# Recognizing a Hydro-lyase Domain: A Two-Helix Minibinder, Edit by Edit

The target is the Fe-S hydro-lyase tartrate dehydratase beta-type catalytic domain-containing protein.

Target sequence: MSAEPLKIDTSQLKDCAGSLRAGTRVLLSGTVYTARDAAHKRIAELMKKREKLPFPLDGAVIYYAGPTGTPEGLAIGSCGPTTSSRMDVYTPAMLDAGLSAMIGKGERSEEVCEAIKRNGAVYFCALGGAGALACRCITSCEVIAFEDLGCESVKKLTFRDFPLFVAIDSKGGNIFKEGREAWRA

Starting binder sequence: GKEEIIKEIIDTIEDIELLVIYVTFKLFQPGELTEEEIKAIIKFFEEILEELIEQLEELIEELEEENN

In silico complex, binder last:
């Protein structure tokens, strides 16, 4: 097992997300989009109507967060992710449209796990206060859509070596299920 | 307010739960871990846990201030 995390750019994820395995630590750099509950609902409506999306889903990475405020000298204020399962109802369609990865907190439904598997995608989580990491590891933040949603507006972020781990992979690896089973054994 | 502090405490507790799940997953993977691999996992656990405990201590102090 490597002691050091893999450095990955979001531009590489279409090629490598399917090879990542649960438990692998990653330093993620590149473009990441924020979207929470309200933004997901609007994106899903646009997809249903076949209208222009605020960003291309194919190859994208979504961080389930709604950052607020931007302290002087920082690209973004402190903000951890919301509970990922709140987005589960929308997620299979987004994965089928080419979404490469999601960054969030907590377990995912079976339907999401199957969509990750069939699409060669990956689900990341952060350890150790993702909000504090956002302050250090996000170098730019731009509101690109749904400004009326305030903190839940869609933002385009630039990550720099953001520490994550693979929580659910495309071969059925799932730290939540496997970790709990190990405790019970 | 008090409600917001309690929510942050719960979020931090959830982060600790995730840390335990992750470390458990790493220690119980199929196959044998080397001594060096075990030490690395334990060191990682200790480092992150210390950070999360510090976050909890700060939040508890904030909650006590709200009760005054």
């Amino acid at each position: 097992m490597s002691a050091e995390p893999l450095k990955i750019d979001t531009s590489q994820l279409k090629d490598c997300a399917g090879s990542l395995r649960a438990g692998t630590r990653v330093l993620l750099s590149g473009t990441v989009y924020t979207a929470r509950d309200a933004a997901h609902k609007r994106i899903a409506e646009l997809m249903k109507k076949r209208e222009k999306l605020p960003f291309p889903l194919d190859g994208a990475v979504i961080y389930y967060a709604g950052p607020t405020g931007t302290p002087e000298g920082l690209a973004i204020g402190s903000c951890g992710p919301t509970t990922s399962s709140r987005m589960d109802v929308y997620t299979p369609a987004m994965l089928d449209a080419g979404l490469s990865a999601m960054i969030g907190k907590g377990e995912r439904s079976e339907e999401v796990c199957e969509a990750i598997k069939r699409n060669g995608a990956v689900y990341f989580c952060a350890l150790g206060g993702a909000g504090a990491l956002a302050c250090r590891c996000i170098t730019s933040c731009e509101v690109i859509a749904f400004e009326d949603l305030g903190c839940e507006s869609v933002k385009k972020l630039t990550f720099r070596d953001f520490p994550l781990f693979v929580a659910i992979d495309s071969k059925g690896g799932n730290i939540f299920k496997e970790g709990r089973e190990a405790w019970r054994a | 307010g008090k409600e917001e502090i309690i929510k942050e405490i719960i979020d931090t507790i959830e982060d600790i739960e995730l840390l335990v799940i992750y470390v458990t997953f790493k220690l119980f993977q199929p196959g044998e871990l080397t001594e060096e691999e075990i030490k690395a996992i334990i060191k990682f656990f200790e480092e992150i846990l210390e950070e999360l405990i510090e976050q909890l201590e700060e939040l508890i102090e904030e909650l006590e201030e709200e009760n005054n």

Every structure and every effect on binding described here is computed, not measured.

## Round 1: F to E at position 25

F to E at position 25 is predicted to be strongly destabilizing for binding, relative to the parent sequence (the best design so far, here the starting one). The parent sequence is kept. Binder F25, on helix 1, lies against A22 and G23 on a target strand and I175 and E178 on a target helix. The model cannot place E25 reliably, so its contacts are unknown. A likely reason for the loss is that a charged side chain replaces a greasy aromatic ring, and does so close to the target's own acid, E178.

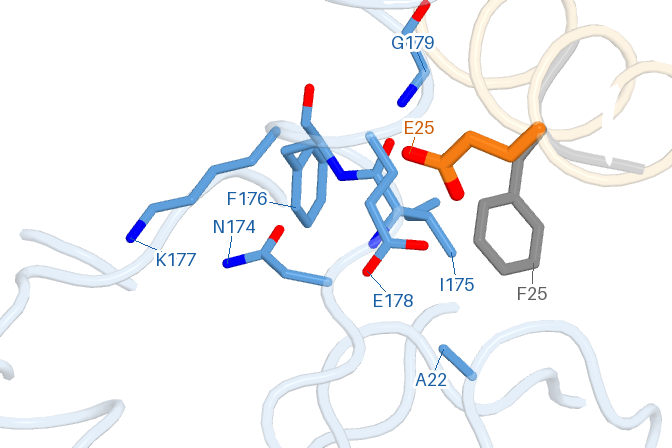
Binder position 25 with F (gray) and E (orange), the variant laid onto the earlier design's pose, near target residues A22, I175 and E178 (blue). Each close-up shows one of several predicted models, with close polar atoms joined by dashes; the description keeps to bonds found in a majority of the models.

## Round 2: E to D at position 14

With E to D at position 14, the predicted verdict on binding is neutral, and the parent sequence stays as it was. Binder E14, on helix 1, forms a salt bridge with K105 in a target loop. D14 carries the same charge on a shorter side chain and makes only slight contact with K105. The model therefore seems to tolerate a weakened salt bridge here, perhaps because the negative charge remains near the lysine and binder D11 also pairs with K105.

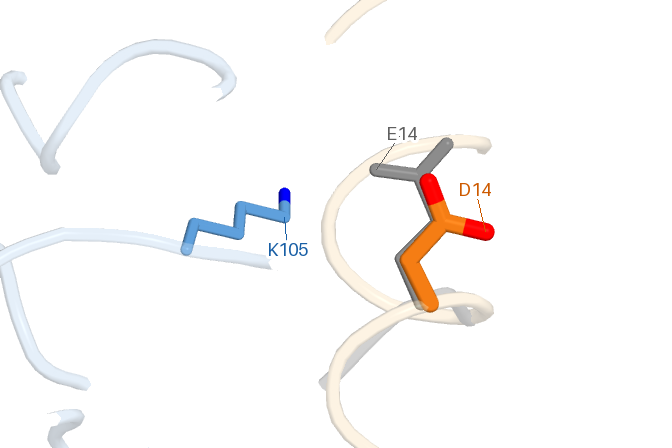
Binder position 14 with E and D, beside target residue K105.

## Round 3: Q to E at position 55

The variant with Q to E at position 55 is predicted to bind the target about as well as the parent sequence, which is retained. Binder Q55, on helix 2, has only a marginal contact with the target loop residues G128 and G129. E55 has no lasting contact with the target at all. Since there was little to lose, the flat result is unsurprising.

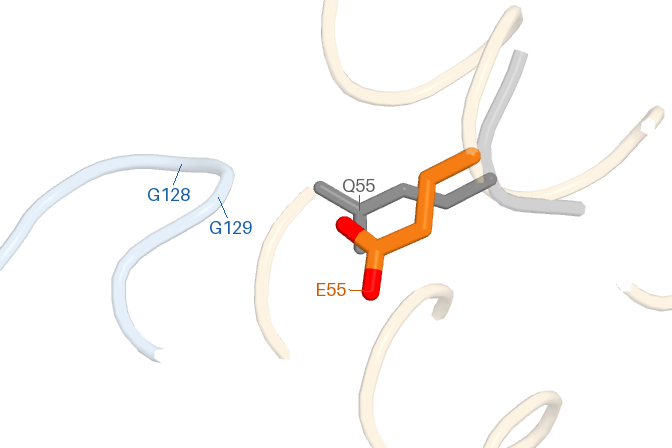
Binder position 55 with Q and E, beside target residues G128 and G129.

## Round 4: E to R at position 14

What E to R at position 14 does is reduce predicted binding, plainly though not drastically. The parent sequence remains in place. The salt bridge between binder E14 and target K105 is again what is at stake, but this edit reverses the charge where round 2 preserved it. R14 has no dependable modelled position. The probable difficulty is repulsion, since a positive side chain now sits in a region where the target presents a lysine.

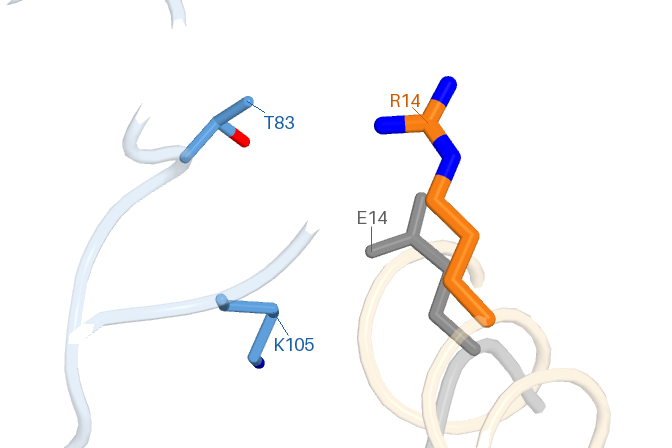
Binder position 14 with E and R, near target residues T83 and K105.

## Round 5: Y to I at position 22 and K to L at position 26

The thing to know about Y to I at position 22 with K to L at position 26 is that the pair is predicted to weaken the interaction with the target. The parent sequence carries on. Both residues are on helix 1, and the side chains of Y22 and K26 each hydrogen-bond to the backbone of target G23. Y22 also rests on G23, L127 and F165.

I22 keeps L127 and F165 and adds I175, while L26 turns to target M1. Binder D15 gains a hydrogen bond to the backbone of G128, but L18 loses F165 and L52 loses G128. Greasy contact is exchanged for two lost polar anchors at G23, which may explain the decline. The two edits cannot be judged separately.

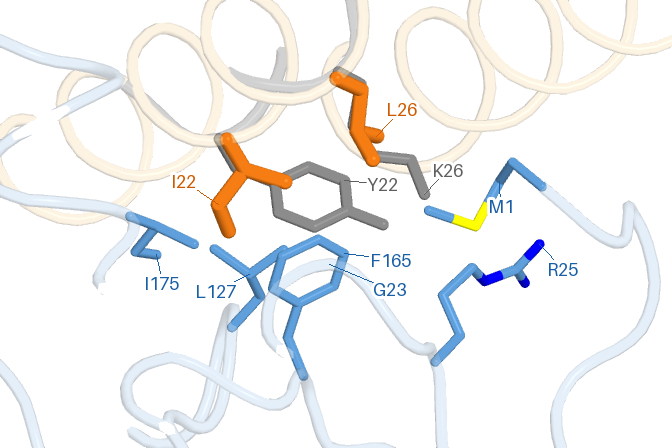
Binder positions 22 (Y and I) and 26 (K and L), near target residues M1, G23, L127 and F165.

## Round 6: Y to R at position 22

Carrying Y to R at position 22, the binder forms a predicted interaction with the target that is much weaker than that of the parent sequence, which is kept. Y22 combines a hydrogen bond to the backbone of target G23 with aromatic contact against G23, L127 and F165. The placement of R22 is too uncertain to read contacts from. Arginine can donate hydrogen bonds, but it is charged and has no aromatic ring, a poor match for neighbors such as L127 and F165.

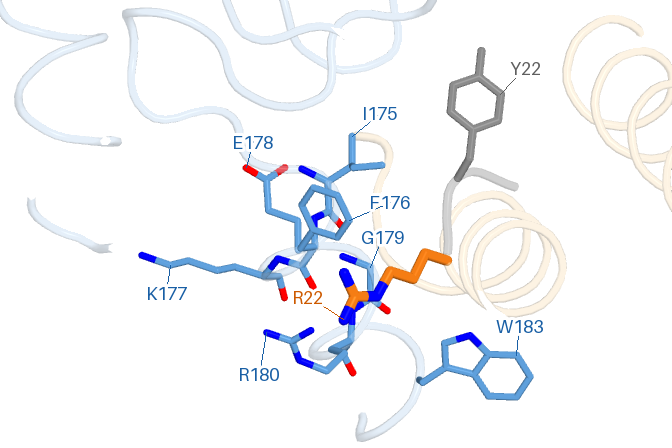
Binder position 22 with Y and R, the variant laid onto the earlier design's pose, with target residues I175, F176, E178 and W183 drawn.

## Round 7: L to F at position 18

L to F at position 18 is predicted to be stabilizing for binding, and the edited design becomes the new parent sequence. Binder L18, on helix 1, touches target residues L127, F165 and F176. F18 keeps all three and adds C125 and I175.

Nearby, binder D15 now meets L127 and hydrogen-bonds to the backbone of G128, and F44 reaches F165. In exchange, L19 and Y22 lose L127, and I21 loses I175. The simplest inference is that the larger aromatic side chain covers more of this greasy patch.

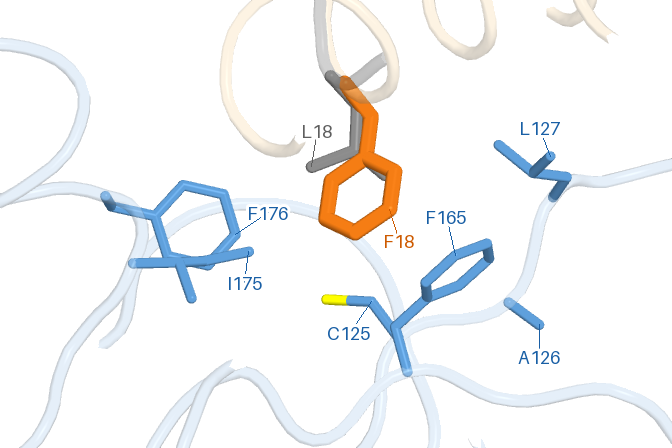
Binder position 18 with L and F, among target residues C125, L127, F165, I175 and F176.

## Round 8: F to D at position 28 and F to I at position 44

For F to D at position 28 with F to I at position 44, the predicted verdict on binding is strongly unfavorable. The parent sequence is unchanged. Binder F28, on helix 1, touches target A182, and D28 still does. Binder F44, on helix 2, lies against R25 and F165, of which I44 keeps only R25.

Around them, D15 gives up L127 and the G128 backbone for a salt bridge with K105, F18 loses I175, I21 gains I175 and Y22 gains L127. An acid beside an alanine and a smaller, non-aromatic side chain near F165 both look unhelpful, but the round does not show which matters more.

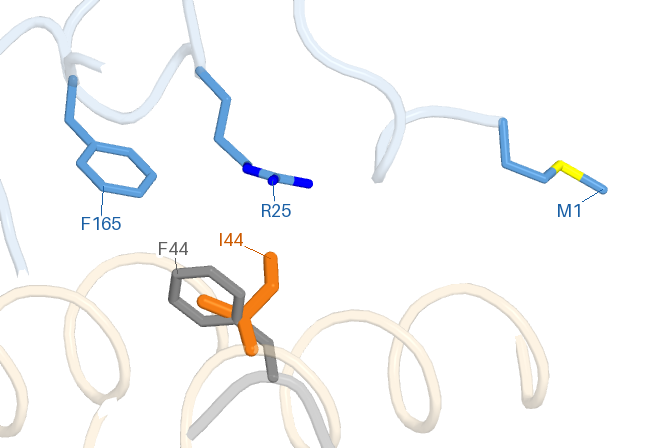
Binder position 44 with F and I, near target residues M1, R25 and F165.

## Round 9: F to R at position 25 and A to F at position 40

The variant with F to R at position 25 and A to F at position 40 is predicted to bind the target far worse, so the parent sequence holds. F25 contacts target residues A22, G23, I175 and E178. A40, on helix 2, only grazes M1. Neither new side chain has a trustworthy modelled position.

R25 could in principle attract E178, yet any such benefit does not rescue the design. Together with round 1, this suggests that charge of either sign is unwelcome at position 25, although the part played by F40 remains unknown.

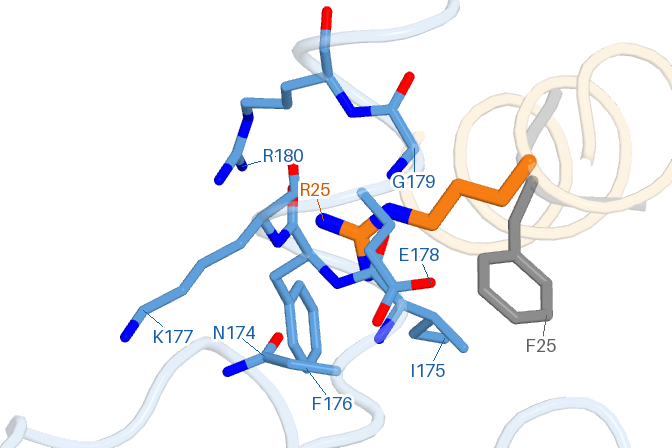
Binder position 25 with F and R, the variant laid onto the earlier design's pose, near target residues I175, E178 and G179.

## Round 10: F to W at position 18 and Y to Q at position 22

What F to W at position 18 and Y to Q at position 22 do together is sharply reduce predicted binding. The parent sequence stands. F18 touches C125, L127, F165, I175 and F176 on the target, while Y22 hydrogen-bonds to the backbone of G23 and contacts G23 and F165.

Neither W18 nor Q22 can be placed with confidence. Q22 is polar but lacks an aromatic ring, and W18 is bulkier than the phenylalanine it replaces. Either could be at fault, and the contacts cannot settle it.

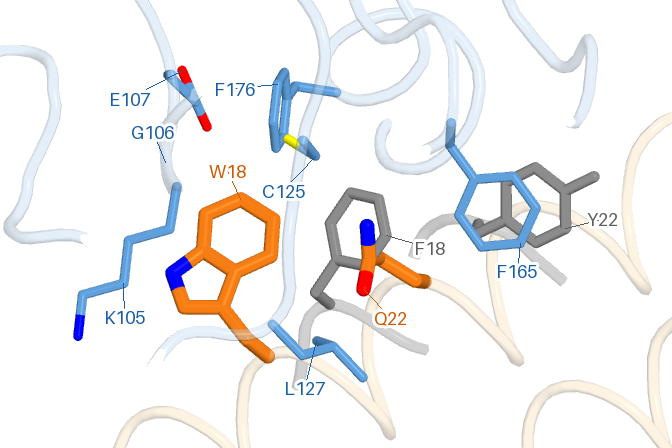
Binder positions 18 (F and W) and 22 (Y and Q), near target residues C125, L127, F165 and F176.

## Round 11: T to S at position 24

The thing to know about T to S at position 24 is that it is predicted to leave the interaction with the target essentially alone. The parent sequence is not replaced. Binder T24, on helix 1, touches G179, A182 and W183 on a target helix. S24 keeps G179 and W183, loses A182 and adds a hydrogen bond to W183. Elsewhere, binder Q55 picks up A130. Serine is a close, slightly smaller relative of threonine, so a small effect is reasonable.

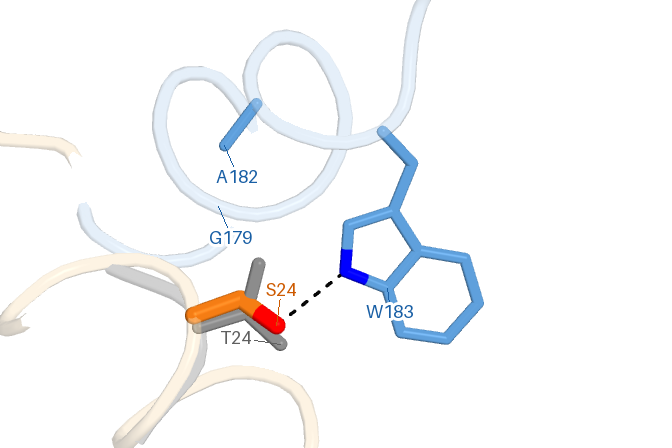
Binder position 24 with T and S, beside target residues G179, A182 and W183.

## Round 12: E to K at position 14

Carrying E to K at position 14, the binder forms a predicted interaction with the target that is much weaker than the parent sequence's. The parent sequence stays. The salt bridge from binder E14 to target K105 disappears, and K14 has only a faint contact with T83. Binder I21 and Y22 gain I175 while F18 loses it.

As with R14, the likely cause is like charge facing like. D14, which keeps the negative charge, was predicted to be neutral, so the sign of the charge appears to matter more than a perfect salt bridge.

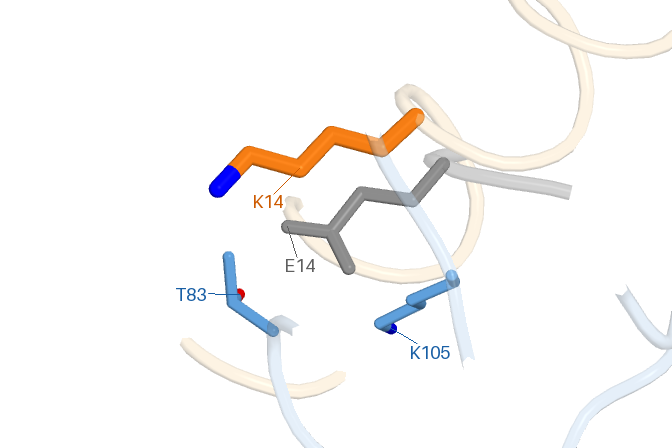
Binder position 14 with E and K, near target residues T83 and K105.

## Round 13: Y to F at position 22

Y to F at position 22 is predicted to be strongly destabilizing for binding, and the parent sequence is kept. This edit removes a single hydroxyl group. With it goes the hydrogen bond to the backbone of target G23, along with the contact to G23 itself. F22 keeps F165 and gains L127 and I175. More greasy contact does not compensate, which suggests that the polar link to G23 carries real weight in the model.

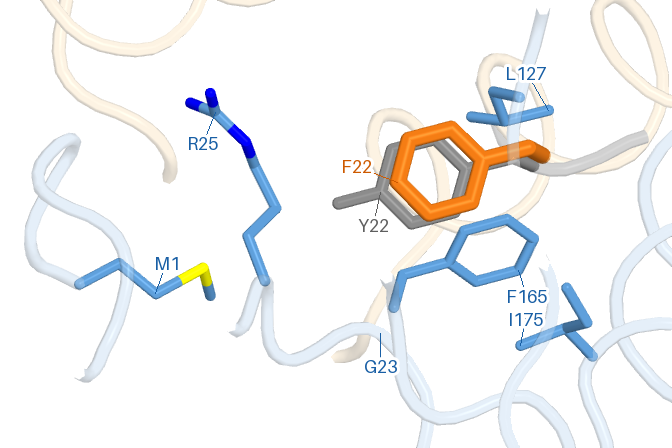
Binder position 22 with Y and F, near target residues G23, L127, F165 and I175.

## Round 14: Y to W at position 22 and I to T at position 41

For Y to W at position 22 with I to T at position 41, the predicted verdict on binding is favorable, and the double variant becomes the new parent sequence. W22 keeps the hydrogen bond to the backbone of target G23 and the contacts with G23 and F165, and adds R25. On helix 2, I41 touches M1, whereas T41 has no stable contact with the target.

The visible gain is at position 22, where a larger aromatic side chain retains its polar group. Still, the edits were modelled together, so the improvement belongs to the pair.

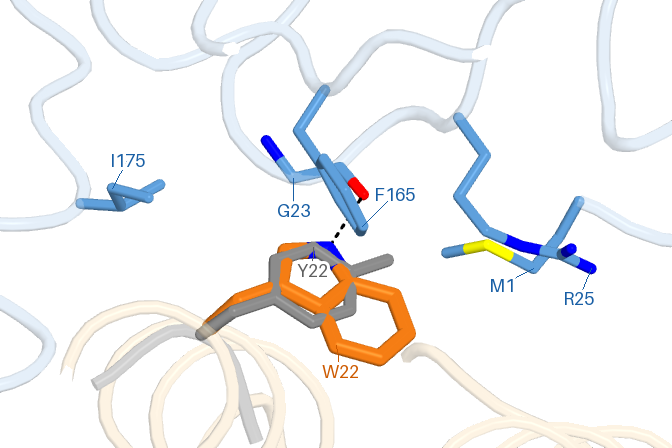
Binder position 22 with Y and W, near target residues G23, R25 and F165.

## Round 15: D to W at position 15 and K to R at position 26

The variant with D to W at position 15 and K to R at position 26 is predicted to bind the target far worse. The parent sequence remains. Binder D15 touches L127 and G128 and hydrogen-bonds to the backbone of G128 and G129. Binder K26 forms a salt bridge with target E4, hydrogen-bonds to the backbone of G23 and touches G23.

Neither W15 nor R26 has a reliable modelled position. W15 lacks the acid that D15 uses at the glycine loop, a plausible source of trouble, while R26 keeps its charge. Their separate effects are unresolved.

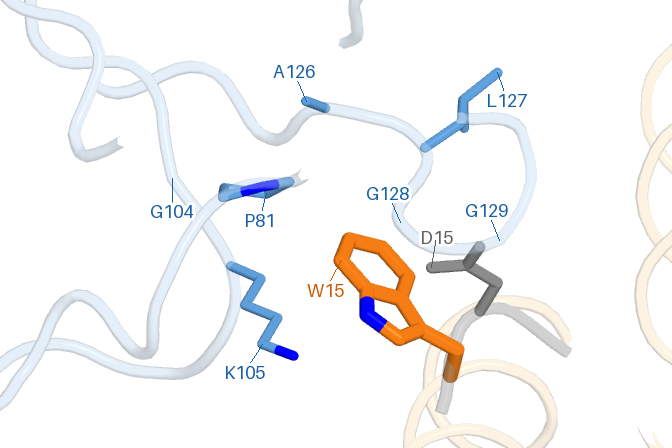
Binder position 15 with D and W, near target residues K105, L127, G128 and G129.

## Round 16: L to Y at position 19 and F to M at position 44

What L to Y at position 19 and F to M at position 44 do together is greatly reduce predicted binding, and the parent sequence is retained. L19 has only a light contact with target F165, while Y19 touches both L127 and F165. F44 rests on R25 and F165, and M44 keeps only R25.

W22 gains I175 and F28 gains W183, but V20 loses W183 and K26 loses its hydrogen bond to the G23 backbone. The tally of contacts does not account for so large a drop. The loss of an aromatic ring near F165 may contribute, as it may have in round 8.

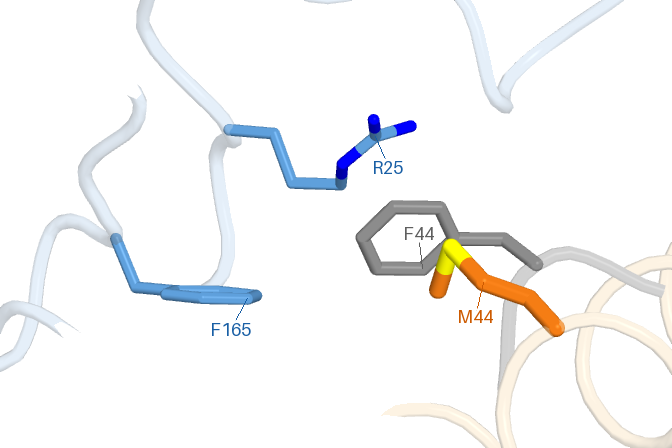
Binder position 44 with F and M, near target residues R25 and F165.

## Round 17: F to L at position 18 and F to L at position 25

The thing to know about F to L at positions 18 and 25 is that the pair is predicted to weaken the interaction with the target severely. The parent sequence is kept. F18 covers C125, L127, F165, I175 and F176, and F25 covers A22, G23, I175 and E178. Neither leucine is placed confidently. Both edits keep the greasy character but remove an aromatic ring, so greasiness alone may not be enough here. How the loss divides between the two positions is unknown.

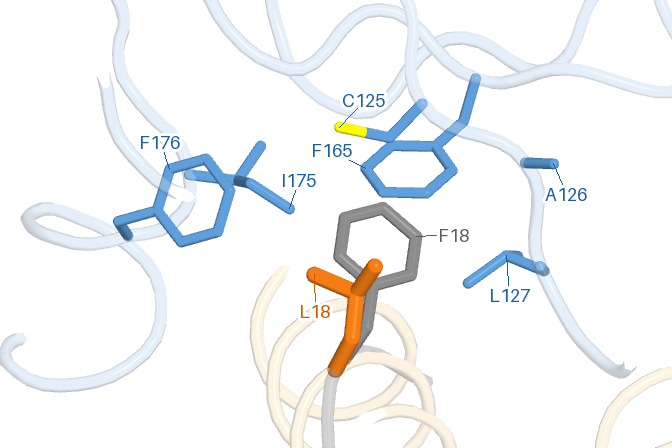
Binder position 18 with F and L, among target residues C125, L127, F165, I175 and F176.

## Round 18: V to T at position 20 and F to Y at position 25

Carrying V to T at position 20 and F to Y at position 25, the binder forms a predicted interaction with the target that matches that of the parent sequence, which stays in place. Binder V20, on helix 1, touches W183, and T20 has no steady contact. Y25 retains all of F25's neighbors, A22, G23, I175 and E178, and adds a hydrogen bond to E178. A small loss and a small gain may cancel, or neither may matter much. The round cannot distinguish these.

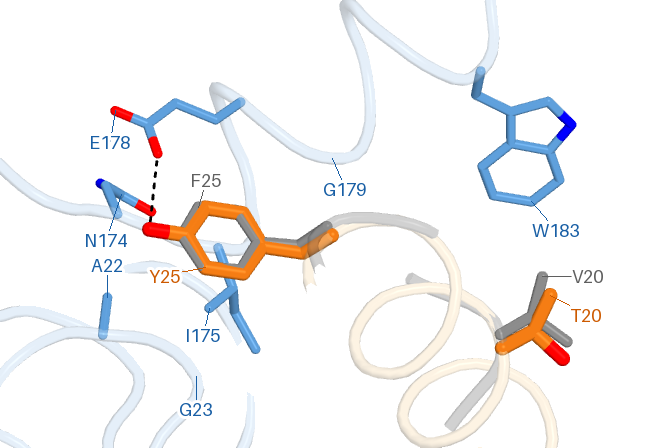
Binder positions 20 (V and T) and 25 (F and Y), near target residues A22, I175, E178 and W183.

## The final design

The overall best is the design from round 14. It differs from the starting sequence by L to F at position 18, Y to W at position 22 and I to T at position 41, and it is predicted to bind far better than the start.

Final binder sequence: GKEEIIKEIIDTIEDIEFLVIWVTFKLFQPGELTEEEIKATIKFFEEILEELIEQLEELIEELEEENN

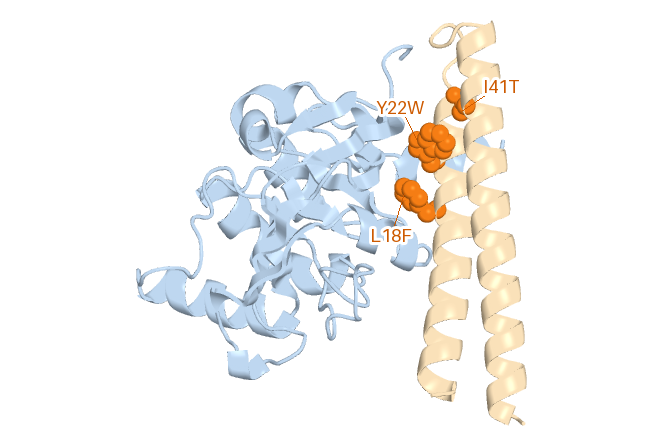
The whole final complex, with the target in pale blue, the binder in pale orange and the side chains that differ from the start as orange spheres.

## What this target wants from a binder

The predictions favor an aromatic face on helix 1. Position 18 favors F, which improved on L when tested alone and fills the patch formed by target residues C125, L127, F165, I175 and F176. Position 22 favors an aromatic side chain that can also hydrogen-bond to the backbone of G23. Y does both, F loses the bond and fares far worse, and W does both in the best design, though it arrived with T41. Position 25 favors F, with Y apparently acceptable. E there is strongly unfavorable, and R and L each appeared in pairs that failed.

Near target K105, position 14 favors a negative charge: D is as good as E, while R and K are worse. D11 pairs with the same lysine but was never varied. D15, at the G128 and G129 backbone, and K26, between E4 and G23, look worth keeping, though their replacements were tested only in combination. The same caution applies to F44, which lies against R25 and F165 and whose replacements I and M both came in losing pairs.

Positions 24 and 55 appear more forgiving, at least toward the mild edits tried. What the predictions advise against is positive charge facing K105, charge at position 25, and greasy substitutions at position 22 that give up the hydrogen bond to G23.